Engineer: This site on Elongin-B mixes exposed hydrophobic side chains with acidic ones and a strand whose backbone can take hydrogen-bond partners. How does a nanobody satisfy all three?

The target is: MDVFLMIRRHKTTIFTDAKESSTVFELKRIVEGILKRPPDEQRLYKDDQLLDDGKTLGECGFTSQTARPQAPATVGLAFRADDAFEALRIEPFSSPPELPDVMKPQDSGSSANEQAVQ

The starting nanobody, numbered sequentially along its chain, is: EVQLVESGGGLVKPGGSLRLSCAASGFTFSTYGMAWFRQAPGKEREFVSAITPRGIAVYARSVKGRFTISRDNAKNSLYLQMNSLRAEDTAVYYCAANSLAIGNAMPMDFDYWGQGTLVTVSS

Analyst: Every structure and binding effect here is inferred by computation, not observed in an experiment.

Engineer: Take binder phenylalanine 110 to tryptophan, in CDR3, where the original has no lasting target contact.

Analyst: That is predicted to diminish binding greatly. No reliable binding pose emerges, and the contacts don't explain why.

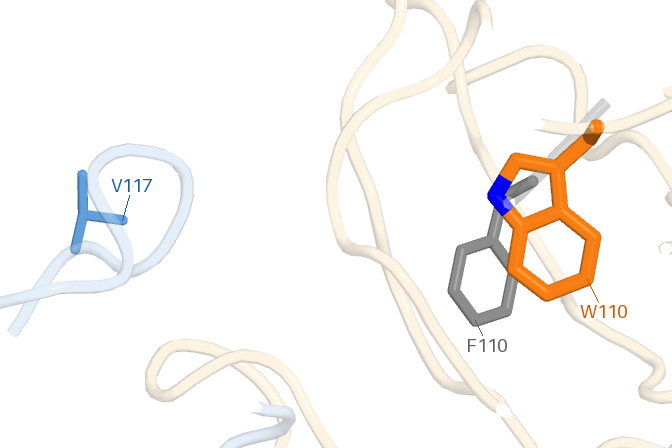
Phenylalanine 110 to tryptophan with target Val117, showing the old side chain in gray, the new in orange and target residues in blue. Only one of the repeated predictions is pictured each time, with dashes for its possible hydrogen bonds; the description keeps to bonds found in a majority of the models.

Engineer: In CDR2, Val58 rests against target Met6, Phe15 and Pro72. What about valine 58 to tyrosine?

Analyst: Predicted binding diminishes sharply, leaving no credible pose. The ring is probably too bulky for that space.

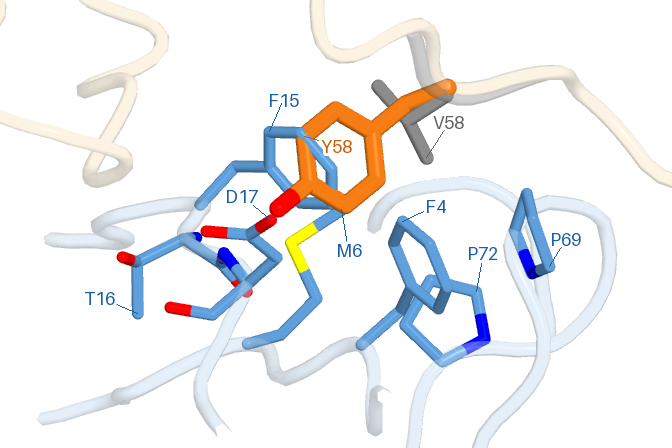
Valine 58 to tyrosine, overlaid on the earlier pose, with target Met6, Phe15 and Pro72.

Engineer: And valine 58 to serine, against those same neighbours?

Analyst: It too is expected to diminish binding greatly, with no settled pose. Small, polar serine presumably cannot supply valine's hydrophobic packing.

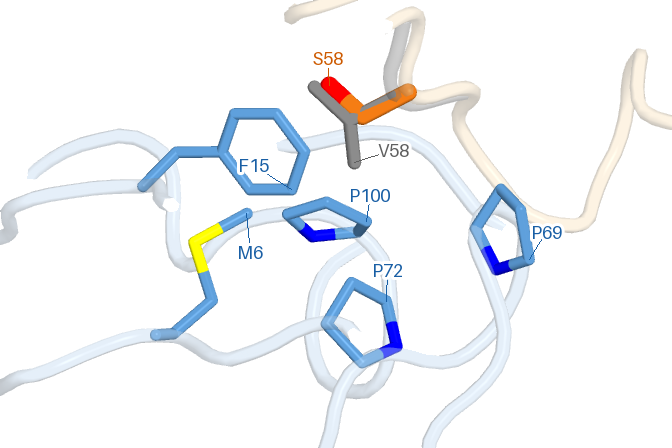
Valine 58 to serine, overlaid on the earlier pose, with target Met6, Phe15 and Pro72.

Engineer: CDR3's Pro107 lies against target Ile34. How does proline 107 to leucine fare?

Analyst: It is predicted to boost binding and becomes the incumbent, the design that replacements now build on. Leucine grazes target Thr12, Thr13, Ile14, Ile34 and Leu35. The pose shifts, and binder Asn104 gains a backbone hydrogen bond to target Thr16, so removing proline's constraint may help the loop settle.

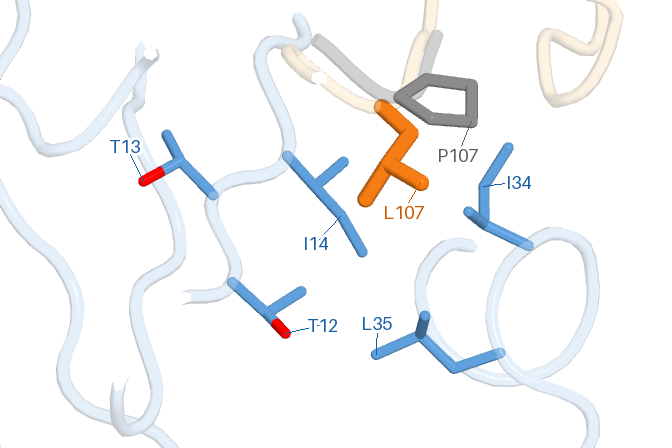
Proline 107 to leucine with target Thr13, Ile14, Ile34 and Leu35.

Engineer: Consider tyrosine 59 to aspartate with methionine 108 to serine. CDR2's Tyr59 pairs backbones with target Pro69 and touches Gln70. CDR3's Met108 pairs backbones with target Thr13 and contacts Met6, Thr13 and Phe15.

Analyst: Modelled binding diminishes severely, and the variant cannot be placed reliably. Lost packing is plausible, but either replacement could be responsible.

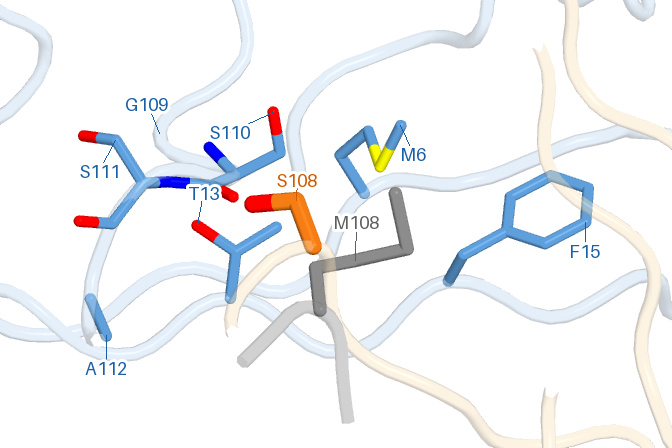
Methionine 108 to serine, overlaid on the earlier pose, with target Met6, Thr13 and Phe15.

Engineer: What of leucine 100 to arginine? That CDR3 leucine only brushes target Ile34.

Analyst: A boost in binding is predicted, making this the incumbent. Arginine also just brushes Ile34, but the pose adjusts and binder Leu107 now packs against that target residue. The benefit may be indirect.

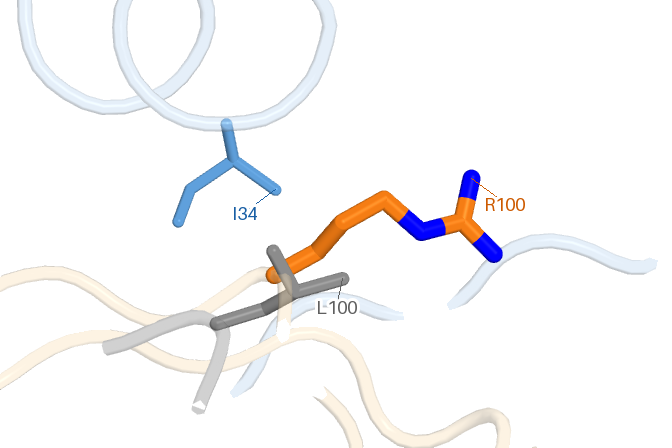
Leucine 100 to arginine with target Ile34.

Engineer: Within CDR3, take isoleucine 102 to methionine plus alanine 105 to phenylalanine. The isoleucine meets target Gly33 and Ile34, the alanine target Thr16 and Ile34.

Analyst: Together they are predicted to diminish binding greatly. No dependable pose results. Phenylalanine may crowd the space between the target's strand and helix, though its effect isn't isolated.

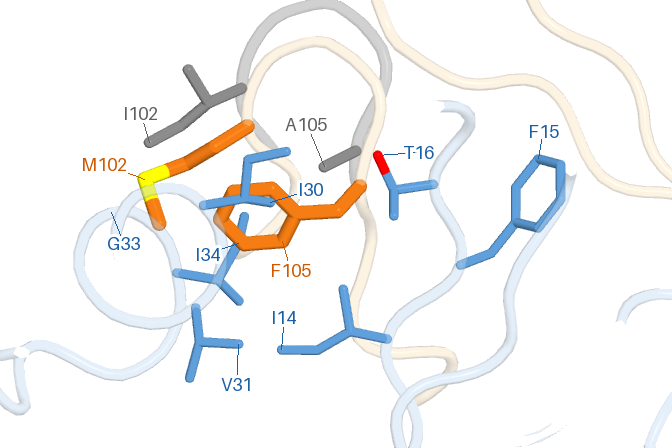
Alanine 105 to phenylalanine and isoleucine 102 to methionine, overlaid on the earlier pose, with target Thr16, Gly33 and Ile34.

Engineer: Suppose isoleucine 102 to leucine, at that same helix, accompanies asparagine 104 to leucine. CDR3's Asn104 hydrogen-bonds to target Thr16 and Asp17.

Analyst: Computed binding is greatly diminished. In a shifted pose, binder Leu102 loses steady contact, while Leu104 merely skims target Phe15, Thr16 and Asp17. Both the lost packing and the lost hydrogen bonds could matter.

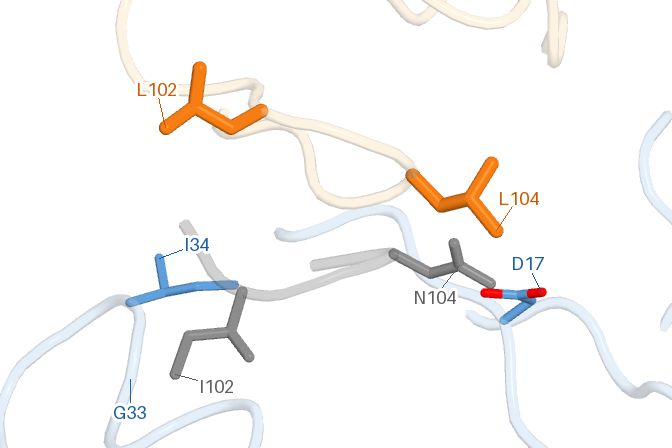
Asparagine 104 to leucine and isoleucine 102 to leucine with target Asp17, Gly33 and Ile34.

Engineer: Starting from those same hydrogen bonds, what does asparagine 104 to arginine do alone?

Analyst: Predicted binding is essentially unchanged, so the incumbent stays. Arginine keeps the backbone bond to target Thr16 and forms a salt bridge with Asp17, perhaps just trading one polar contact for another.

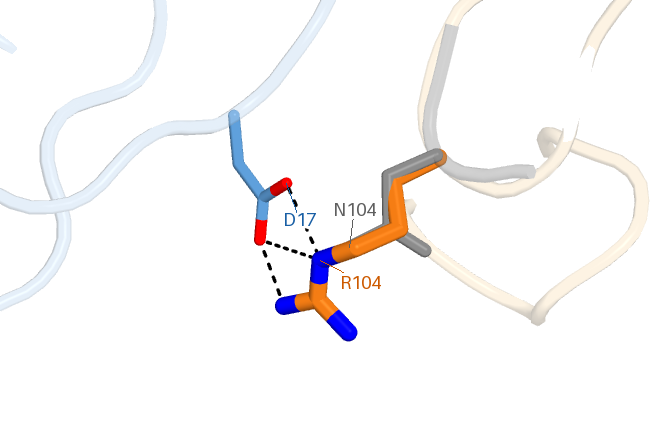
Asparagine 104 to arginine with target Asp17.

Engineer: How about isoleucine 56 to methionine with leucine 107 to alanine? CDR2's Ile56 contacts target Phe4, Phe15 and Asp17, and the leucine sits against target Ile34.

Analyst: This variant is predicted to diminish binding. Methionine adds target Thr16, but alanine only grazes Thr13, Ile14 and Ile34, and binder Met108 leaves target Met6. Reduced hydrophobic packing may be the cost, though the replacements aren't separated.

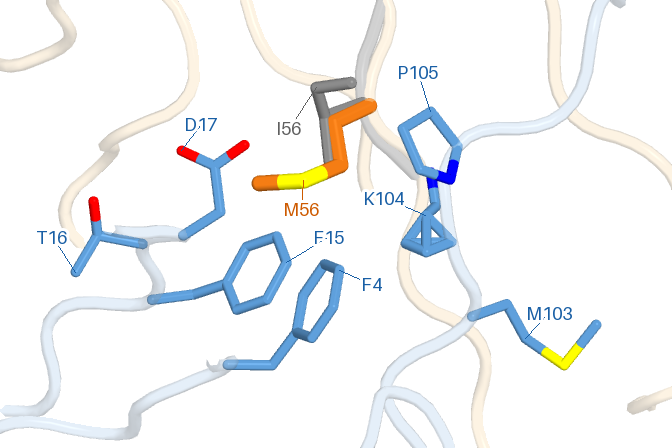
Isoleucine 56 to methionine, with the old binder overlaid on the new pose beside target Phe4, Phe15, Thr16 and Asp17.

Engineer: And isoleucine 56 to serine with asparagine 104 to arginine? Both originals touch target Asp17.

Analyst: The pair is predicted to boost binding and is carried forward. Serine touches target Phe15 and hydrogen-bonds to Asp17, while arginine forms salt bridges with target Asp2 and Asp17. Since arginine alone is neutral, serine seems to help, either directly or by letting arginine reach both acids.

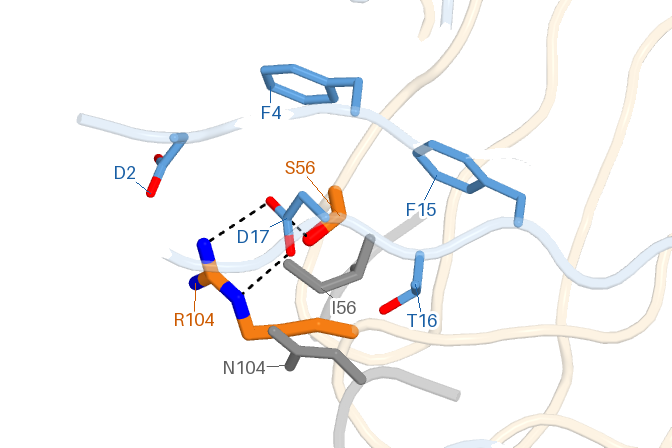
Asparagine 104 to arginine and isoleucine 56 to serine with target Asp2, Phe15 and Asp17.

Engineer: Take valine 58 to phenylalanine with leucine 107 to glycine. The valine still meets target Met6, Phe15 and Pro72, and the leucine target Ile34.

Analyst: Expected binding diminishes steeply. Phenylalanine lies against target Phe4, Phe15 and Thr16, and glycine makes only faint contact. Binder Thr52, Ser56 and Met106 lose their packing against target Phe15, although binder Phe47 gains some. The ring may displace the binder, and glycine may loosen the loop.

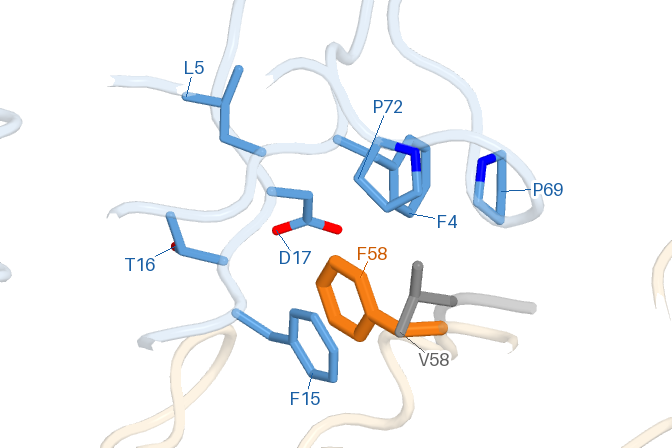
Valine 58 to phenylalanine with target Phe4, Phe15, Thr16 and Pro72.

Engineer: CDR3's Met106 rests on target Phe15 and pairs with its backbone. What follows from methionine 106 to isoleucine?

Analyst: It is predicted to diminish binding. Both contacts survive, but binder Ala105 comes away from target Thr16. Branching near the backbone may nudge the loop aside.

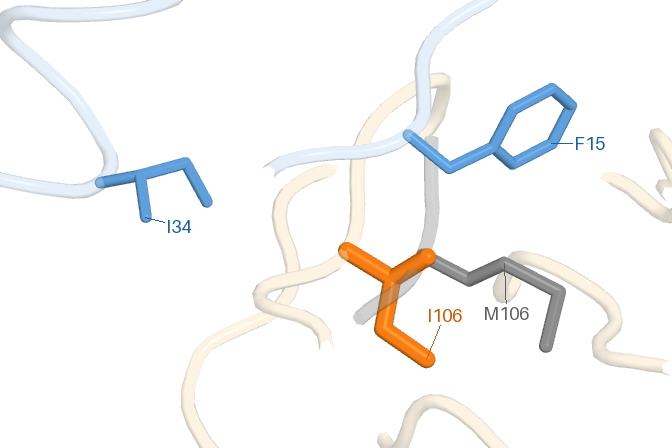
Methionine 106 to isoleucine with target Phe15 and Ile34.

Engineer: What about arginine 104 to tyrosine with aspartate 111 to asparagine? The arginine bridges target Asp2 and Asp17, while CDR3's Asp111 has no stable contact.

Analyst: Modelled binding holds about level, and the incumbent remains. Tyrosine makes backbone hydrogen bonds with target Thr16 and Asp17, asparagine grazes target Pro105, and binder Ser56 gains packing against target Asp17. These may offset the lost salt bridges.

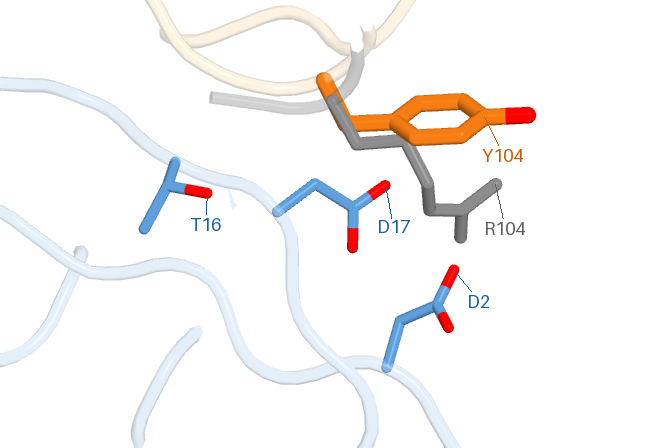
Arginine 104 to tyrosine with target Asp2, Thr16 and Asp17.

Engineer: And valine 58 to tryptophan, where valine contacts target Met6, Phe15 and Pro72?

Analyst: Binding is predicted to diminish greatly. Tryptophan reaches target Phe4, Phe15, Thr16, Pro69 and Pro72, yet binder Thr52, Ser56 and Met106 stop packing against Phe15. The large ring apparently makes its contacts at its neighbours' expense.

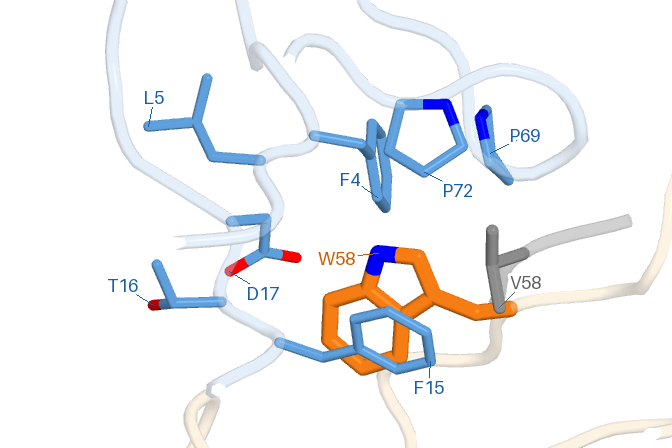
Valine 58 to tryptophan with target Phe4, Phe15, Thr16, Pro69 and Pro72.

Engineer: Consider alanine 105 to tryptophan plus methionine 106 to tryptophan. The alanine touches target Thr16 and Ile34, and the methionine target Phe15.

Analyst: The prediction is greatly diminished binding, with no trustworthy pose. One or both rings probably obstruct pairing with the target's strand.

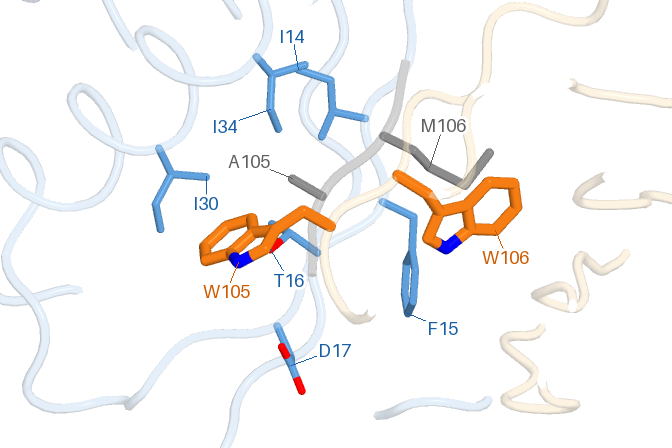
Alanine 105 to tryptophan and methionine 106 to tryptophan with target Phe15, Thr16 and Ile34.

Engineer: Which design comes out best overall?

Analyst: The one combining proline 107 to leucine, leucine 100 to arginine, isoleucine 56 to serine and asparagine 104 to arginine. Together these are predicted to boost binding greatly over the start, with a confidently modelled interface.

Its sequence is: EVQLVESGGGLVKPGGSLRLSCAASGFTFSTYGMAWFRQAPGKEREFVSAITPRGSAVYARSVKGRFTISRDNAKNSLYLQMNSLRAEDTAVYYCAANSRAIGRAMLMDFDYWGQGTLVTVSS

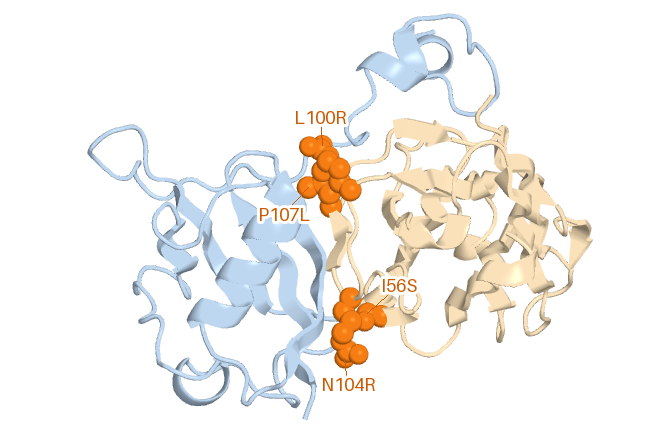
The whole final complex, with the target pale blue, the binder pale orange and side chains that differ from the start as orange spheres.

Engineer: So what does this target want from a binder?

Analyst: The predictions favor backbone pairing from binder Met106, Met108 and Tyr59 to target Phe15, Thr13 and Pro69, respectively. Around target Phe15, they favor packing from binder Thr52, both methionines and a compact, hydrophobic Val58. Binder Ile102, a small Ala105 and Leu107 cover target Ile34, with Arg100 perhaps helping indirectly. Near target Asp2 and Asp17, they favor binder Ser56 together with a hydrogen-bonding residue at 104, where a positive charge appears optional.

They disfavor aromatic rings or serine at binder position 58, isoleucine at 106 and tryptophan at 110. Enlarging 105 or shrinking 107 or 108 also looks risky, though that evidence comes only from paired replacements.